An antibody Fv against a Bacteroidota acyl carrier protein

The surface covered by the binder was a largely helical face of an acyl carrier protein from Bacteroidota, together with the adjoining loops. It presented leucine, valine and methionine side chains among polar and acidic ones. All structures and binding outcomes described here came from computation, and none was measured.

Target sequence: MQEKERYQKLKEIVKIYLPDDVSADSITMESNFTQDLNINSANLVDIVLDVEDKFDIMLENDDMDGMQTVRDALGIIDKKIAEK

Starting design: VH: EVQLVQSGAEVKKPGASVKVSCKASGYTFTKYIIHWVRQAPGQGLEWIGGINPKNGLKKYRRKFQGRVTMTADTSTSTVYMELSSLRSEDTAVYYCTRLLRGGGLGYSDYWGQGTLVTVSS VL: DVQVTQSPSSLSASVGDRVTITCRSSQSVTIFGGFQFLSWYLHKPGKAPQLLIYGASNRQSGVPDRFSGSGSGTDFTLTISSLQPEDFATYYCLQQFLYDGTFGQGTKVEIK

Structure prediction before any mutation:
Amino acid sequence: MQEKERYQKLKEIVKIYLPDDVSADSITMESNFTQDLNINSANLVDIVLDVEDKFDIMLENDDMDGMQTVRDALGIIDKKIAEK
Amino acid sequence: EVQLVQSGAEVKKPGASVKVSCKASGYTFTKYIIHWVRQAPGQGLEWIGGINPKNGLKKYRRKFQGRVTMTADTSTSTVYMELSSLRSEDTAVYYCTRLLRGGGLGYSDYWGQGTLVTVSS
Amino acid sequence: DVQVTQSPSSLSASVGDRVTITCRSSQSVTIFGGFQFLSWYLHKPGKAPQLLIYGASNRQSGVPDRFSGSGSGTDFTLTISSLQPEDFATYYCLQQFLYDGTFGQGTKVEIK
């Protein structure tokens, strides 16, 4: 799976949870989930489970602690795919 | 309504195994993680592990690693917990519980009624 | 494994008393730089545990406002501002996320 394809799949997941006033077109690799995209903390478990399902990976507590941007999330996804 | 209905009480000898079932209804089974918890007489609540029924991903507390197996059967909406090499200290009430997904913060909102497992010689 | 230490292990109190229970985790579990996955449960014999507080400080629907939670990082507190007869029970904190969870040892609140 190519990096561009993984990015698009992650963007599709994030788009589900964007507030009405944030456009999916504004998502970039540097987007911060809370500060730029306004992702509500109430949706965090849902996002994590959707990522696990989409990429067939298991995310753990230690993976989450450093995850703030789209780039951070892709790095963690890539790491977990490689460990399979 | 959401329900988690567990199998009945069990009496086992040391060294045996027990398999407790937890049948879910009233919600989409594959959308929620199921956790297992126990309470021995006179003791606190103790976490055993959790399983995602959709994909079979699971994690166990280190104390139980090697003795516990959790499985899910999506055709019957049932989760199983099997504990092997039973000891007297495994005597407890075993609960299944559902991790709320749609609320976002991850907490156990529905619990099974509990299954008493007694291990005695 | 995360270790969670709860204090005190028991206490005696009268109706109307203010009760404070503390919970300490061996490590912080956060996501997106700060959200906490700590909950408080009430447990009575013969019943399943009952959720009181989630996310360290959010009161579950139907839980009286005399129950409040506070804290962050590794140190958390449950407060009952004015103890009622139905509040005599054992209380547990739980650090829980996805596939992992750890209960504190419990605090038994008994009538004086």

Binder residues carry the label VH or VL, unlabelled residues belong to the target, and numbering runs sequentially along each chain. A script made each candidate from the best design so far, called the parent.

The first candidate carried VH Leu105→Ser in CDR-H3, where the leucine had rested against Ser41 of the target. The replacement was expected to leave affinity about the same, and it was not kept. Serine found no lasting partner, which suggested that the original contact contributed little.

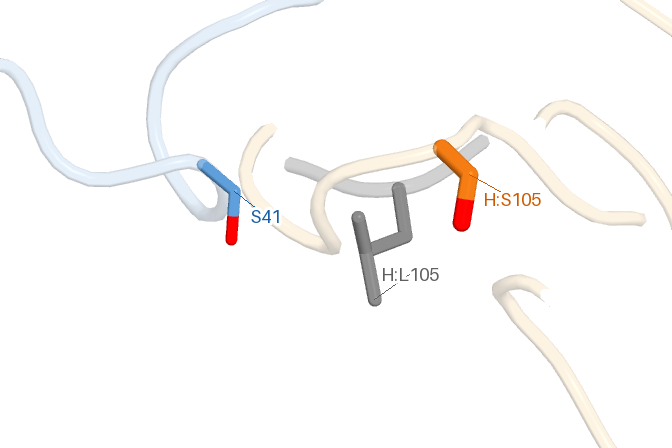
VH Leu105→Ser beside Ser41, with the old side chain in gray, the new one in orange and the target in blue. Here and below, any dashes link polar atoms that lie close in one sampled model; the description keeps to bonds found in a majority of the models.

In CDR-L3, VL Phe97→Gly removed a ring that had lain against Val45, Asn61 and Met64. This was expected to enhance affinity, and the candidate became the parent. Glycine only grazed Asn61 and Met64, and VL Phe35 left Ser41, but VL Phe32 now reached Val48. Removing the ring may have let CDR-L1 settle more closely onto the nonpolar surface.

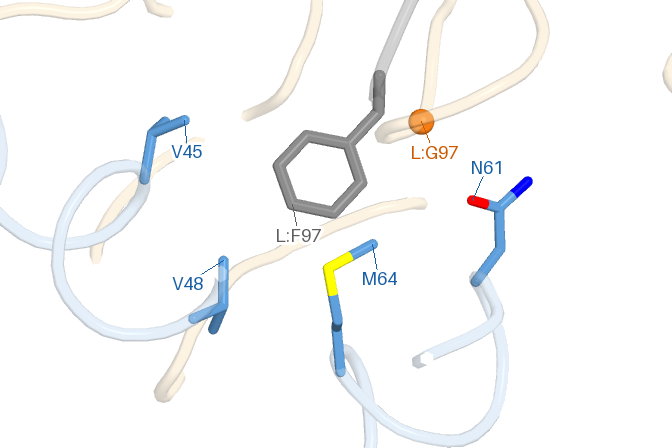
VL Phe97→Gly with Val45, Val48, Asn61 and Met64.

The next candidate combined VL Gly97→Ile with VL Tyr99→Asp. The glycine had skimmed Asn61 and Met64, while the tyrosine had lain against Glu52 and Met58 and hydrogen-bonded to Glu52. The pair was expected to reduce affinity greatly, and no reliable pose emerged. Aspartate would put a negative charge near Glu52, and isoleucine would refill the space just cleared, but either could have been responsible.

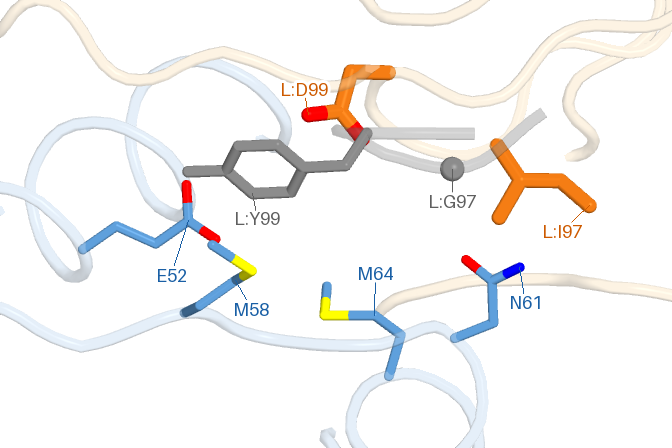
VL Tyr99→Asp and VL Gly97→Ile with Glu52, Met58, Asn61 and Met64.

VL Ile31→Arg and VL Gly33→Leu were made together in CDR-L1. The isoleucine had nestled among Leu44, Val45, Val48 and Met64, and the glycine had brushed Met67 and Gln68. A large reduction in affinity was expected. Arginine turned to Asn61 and formed a salt bridge with Asp65, leucine met Thr34, Leu44 and Gln68, and VL Tyr99 lost its packing against Glu52. The new contacts probably could not compensate for vacating the hydrophobic patch.

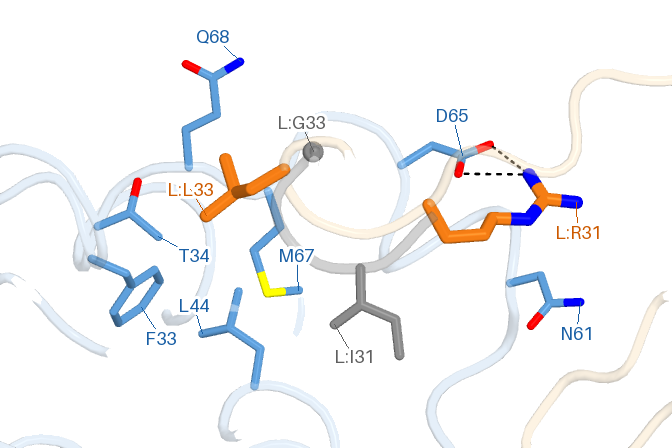
VL Ile31→Arg and VL Gly33→Leu near Thr34, Leu44, Asn61, Asp65 and Gln68, with the old binder laid onto the new pose.

VL Ile31→Val shortened the side chain in that same patch, and it came with VL Asp100→Thr in CDR-L3, where the aspartate had hydrogen-bonded to Asn61. Together they were expected to reduce affinity. Valine held only Met64, and threonine made no persistent contact. Either the thinner packing or the missing hydrogen bond could have accounted for the decline.

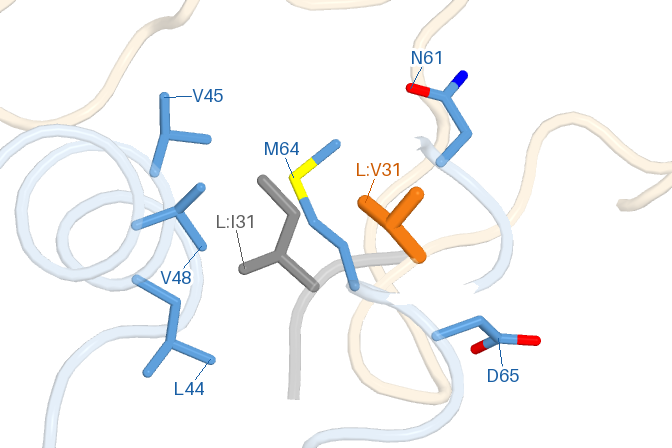
VL Ile31→Val with Leu44, Val45, Val48, Asn61, Met64 and Asp65.

Another candidate paired VL Phe32→Leu with VL Asp100→Leu. The aspartate had bonded to Asn61, and the CDR-L1 phenylalanine had contacted Phe33, Leu44, Ile47, Val48 and Met67 of the target, with a backbone hydrogen bond to Met67. The combination was expected to enhance affinity, and both replacements were carried forward. VL Leu32 kept the same neighbours but moved its backbone bond to Met64, while VL Leu100 had no stable partner. The loop may have been better seated, although neither replacement could be credited alone. The aspartate's bond to Asn61 appeared dispensable.

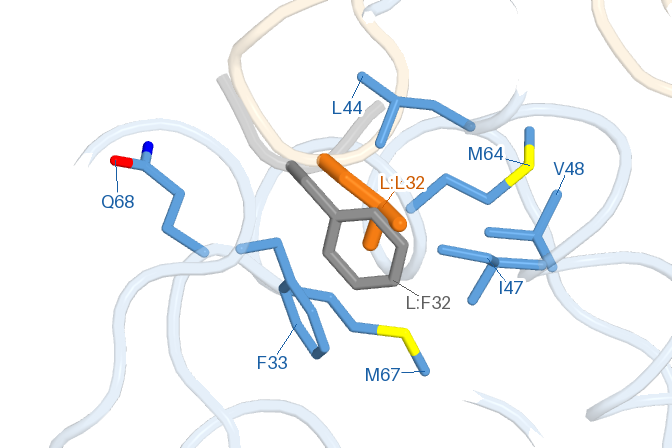
VL Phe32→Leu among target residues Phe33, Leu44, Ile47, Val48, Met64 and Met67.

VL Gly97→Glu and VL Tyr99→Ile altered the glycine close to Asn61 and Met64 and the tyrosine that engaged Glu52 and Met58. Affinity was expected to fall sharply, and the complex could not be modelled with confidence. Isoleucine lacks the tyrosine's hydroxyl, and glutamate brought bulk and negative charge toward an acidic target, so both were plausible causes.

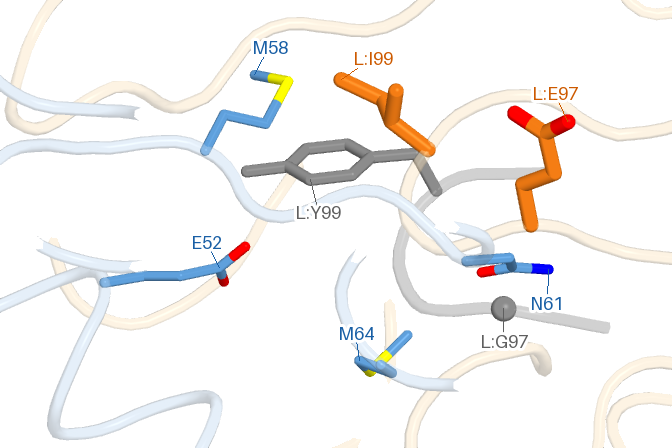
VL Tyr99→Ile and VL Gly97→Glu with Glu52, Met58, Asn61 and Met64.

VL Ile31→Val was then made alone, in a parent whose isoleucine still touched Leu44, Val45, Val48 and Met64. It was expected to reduce affinity. Valine kept the other neighbours but fell short of Val48. Farther away, VH Leu99 left Leu49, and VH Arg101 lost Val45 while gaining a salt bridge to Asp50. The extra carbon of isoleucine seemed to help fill the patch.

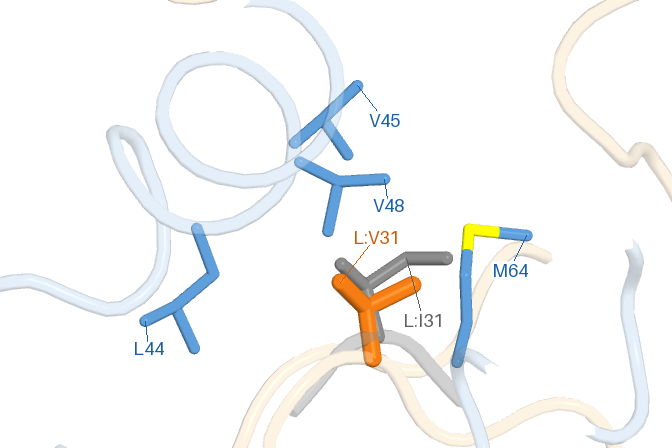
VL Ile31→Val with Leu44, Val45, Val48 and Met64.

The following candidate joined VH Leu57→Lys in CDR-H2 to the reversion VL Leu32→Phe. The VH leucine had leaned on Met58, and the VL leucine had sat among Phe33, Leu44, Ile47, Val48 and Met67. Enhanced affinity was expected, and this became the parent. Lysine retained Met58 and added packing and a salt bridge with Asp56. In a shifted pose, VL Phe32 covered Leu44, Val45, Val48 and Met64 and kept the backbone bond to Met64.

Elsewhere, VH Asn55 gained a hydrogen bond to Asp53, the VH Gly103 backbone gained one to Ser41, and VL Ile31 reached Asn61. CDR-H3 gave up some packing on Leu49 and Asp46 and a hydrogen bond to Ala42. Lysine plausibly suited its site because it offers a hydrocarbon stem to methionine and a positive tip to aspartate, but its effect was not separated from the reversion.

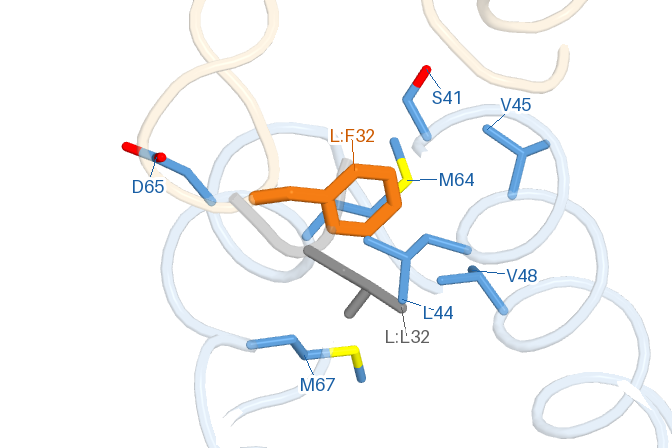
VL Leu32→Phe with Leu44, Val45, Val48, Met64 and Met67.

Also in CDR-H2, VH Lys54→Ile replaced a side chain that had lain along Asp53 and formed a salt bridge with it. The replacement was expected to reduce affinity. Isoleucine still touched Asp53 but could not pair with its charge, which was the likeliest cost. In addition, VH Gly103 switched its bond from Ser41 to Asn43, VH Arg101 left Val45, and VL Phe32 picked up Met67.

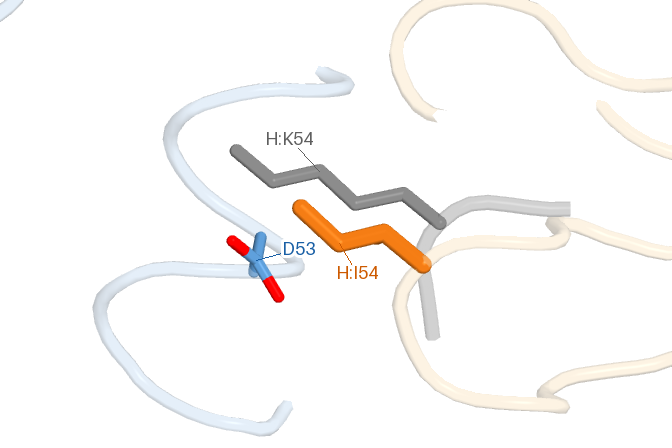
VH Lys54→Ile beside Asp53.

VH Lys57→Phe came with VH Gly103→Ser. The lysine had engaged Asp56 and Met58, and the CDR-H3 glycine had bonded to Ser41 through its backbone. A reduction in affinity was expected. Phenylalanine spread over Asp56, Ile57 and Met58 without a salt bridge, and serine only brushed Ala42 and Asn43. The pose moved, parting VH Asn55 from Asp53 and taking VL Phe32 from Val45 and Met64 to Phe33 and Met67. Lost polar contacts at either site may have outweighed the added packing.

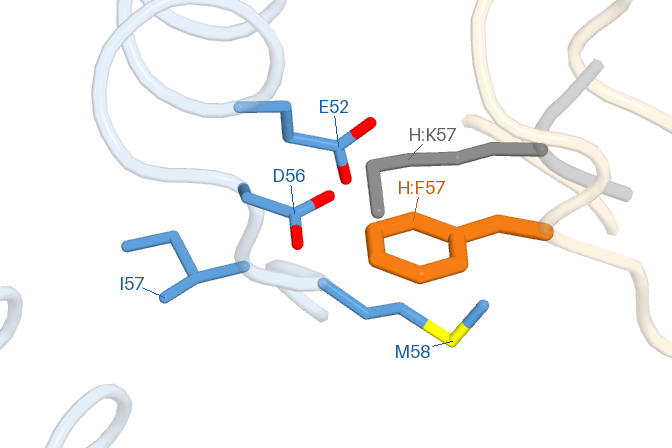
VH Lys57→Phe with target residues Glu52, Asp56, Ile57 and Met58.

VH Gly102→Leu added a side chain where CDR-H3 had made only glancing contact with Ser41 and Ala42. It was expected to reduce affinity. Leucine did settle against Ser41, Ala42 and Val45, but Ser41 lost both its bond to VH Gly103 and its contact with VL Phe35. The added bulk appeared to displace interactions worth more than those it made.

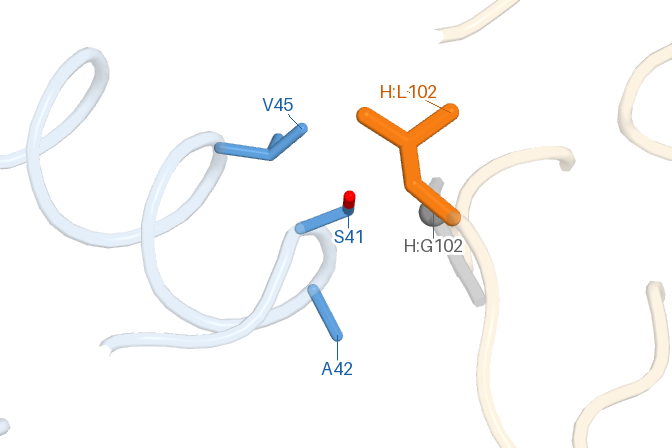
VH Gly102→Leu with Ser41, Ala42 and Val45.

VH Tyr107→Phe, at a CDR-H3 residue resting on Ala42, was combined with VL Gly97→Lys, at a residue just within reach of Asn61. The two were expected to reduce affinity. Phenylalanine kept Ala42 and lysine lay against Asn61. VH Gly104 gained a backbone bond to Asn43, but VH Asn55 lost its bond to Asp53, VH Gly103 its bond to Ser41, and VH Arg101 its hold on Val45. Renewed bulk at VL position 97 may have disturbed the fit, though a role for the missing hydroxyl could not be excluded.

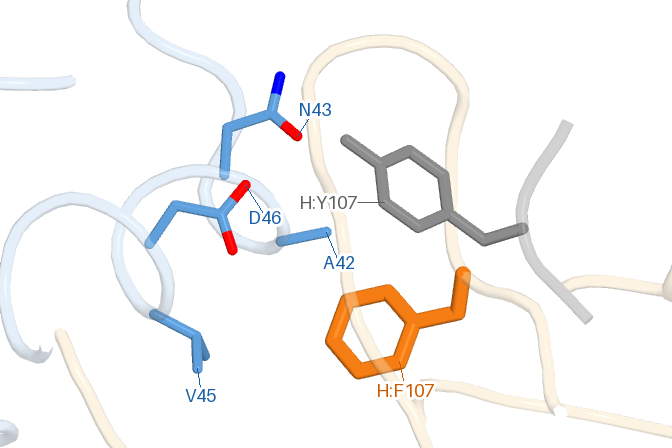
VH Tyr107→Phe with Ala42, Asn43, Val45 and Asp46.

VH Lys54→Arg and VL Tyr99→Arg replaced the salt-bridge partner of Asp53 and the ring lying on Glu52 and Met58. This candidate was expected to reduce affinity severely, and it yielded no trustworthy pose. Since the VH replacement preserved the charge, loss of the tyrosine was the more likely cause, even with a positive residue offered to Glu52.

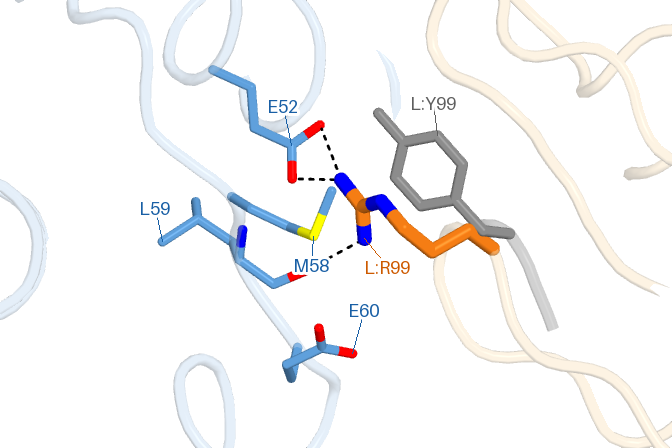
VL Tyr99→Arg with Glu52, Met58, Leu59 and Glu60.

VH Lys57→Asp was paired with VL Thr30→Tyr. The lysine had bridged to Asp56 and touched Met58, whereas the CDR-L1 threonine had scarcely reached Asn61 and Asp65. The expected reduction in affinity was large, and the binder could not be placed reliably. Repulsion between the new aspartate and Asp56 was a reasonable explanation, as was crowding by the tyrosine.

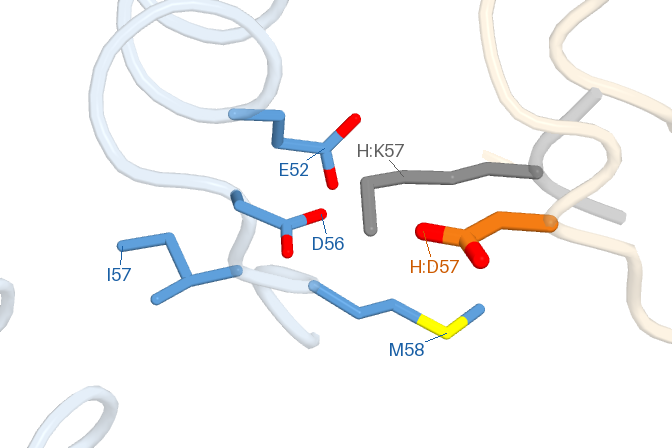
VH Lys57→Asp with target residues Glu52, Asp56, Ile57 and Met58.

VH Gly102→Trp and VL Tyr99→Ser enlarged the residue bordering Ser41 and Ala42 and shrank the one contacting Glu52 and Met58. They were expected to reduce affinity greatly. No dependable pose was available to explain this, but tryptophan may have crowded CDR-H3, and serine was probably too short to stand in for tyrosine.

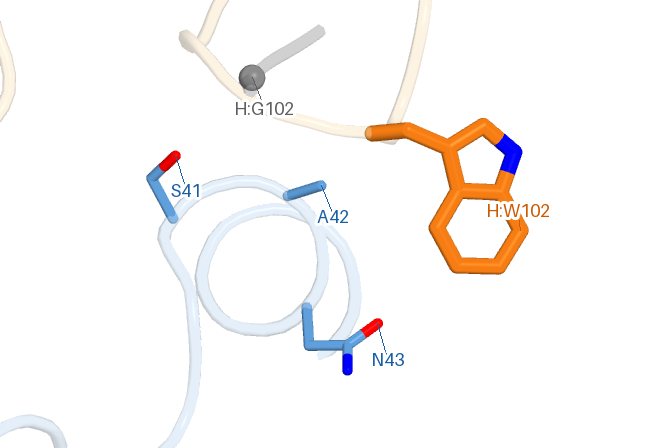
VH Gly102→Trp near Ser41, Ala42 and Asn43, with the candidate laid onto the parent's pose.

VH Gly103→Ser was also made alone, at the glycine whose backbone had bonded to Ser41. Reduced affinity was expected. Serine held no consistent contact, and VH Arg101 came away from Val45. Glycine probably allowed a backbone shape that serine disfavored. This replacement might therefore also have explained the earlier decline seen alongside VH Lys57→Phe.

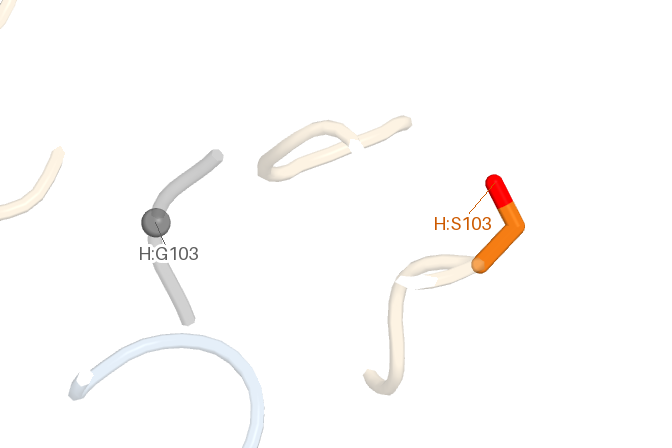
VH Gly103→Ser, with the old binder laid onto the new pose and no target residue near enough to be drawn.

The best design overall carried VH Leu57→Lys, VL Phe97→Gly and VL Asp100→Leu, with VL position 32 back at its original phenylalanine. Together these replacements were expected to enhance affinity greatly over the start, and the interface was modelled with confidence.

Final design: VH: EVQLVQSGAEVKKPGASVKVSCKASGYTFTKYIIHWVRQAPGQGLEWIGGINPKNGKKKYRRKFQGRVTMTADTSTSTVYMELSSLRSEDTAVYYCTRLLRGGGLGYSDYWGQGTLVTVSS VL: DVQVTQSPSSLSASVGDRVTITCRSSQSVTIFGGFQFLSWYLHKPGKAPQLLIYGASNRQSGVPDRFSGSGSGTDFTLTISSLQPEDFATYYCLQQGLYLGTFGQGTKVEIK

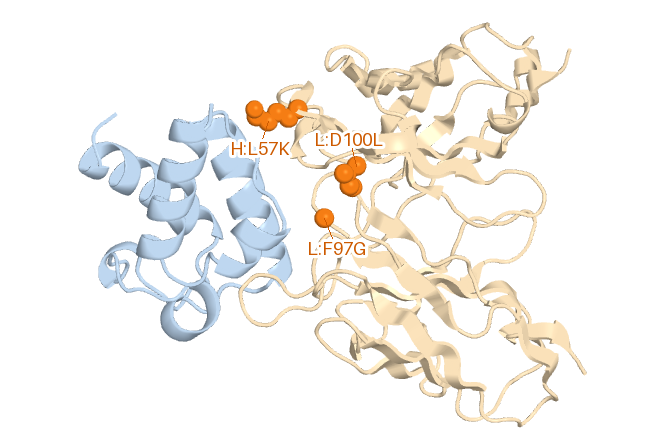
The final complex, with the target in pale blue, the binder in pale orange and side chains that differ from the start as orange spheres.

The predictions favored a binder that covered the target's nonpolar patch and met the neighbouring acids with positive charge. In CDR-L1 this meant isoleucine in preference to valine at VL position 31, and phenylalanine or leucine at VL position 32 over Leu44, Val48 and Met64. VL Leu98 and VH Ile33 extended the cover to Leu49. VH Lys54, VH Lys57, VH Lys59 and VH Arg101 paired with Asp53, Asp56, Glu60 and Asp46, respectively, although only the first was tested alone. VL Tyr99 supplied a ring for Met58 and a hydrogen bond for Glu52, and every candidate lacking it fared far worse, always with a second replacement present.

The predictions also favored glycine at VL position 97 and VH positions 102 and 103, where room or backbone freedom seemed more useful than extra contact. They argued against enlarging these residues, trimming VL Ile31 or removing the charge of VH Lys54 and, less directly, against replacing VL Tyr99 or bringing acidic side chains toward Glu52 and Asp56.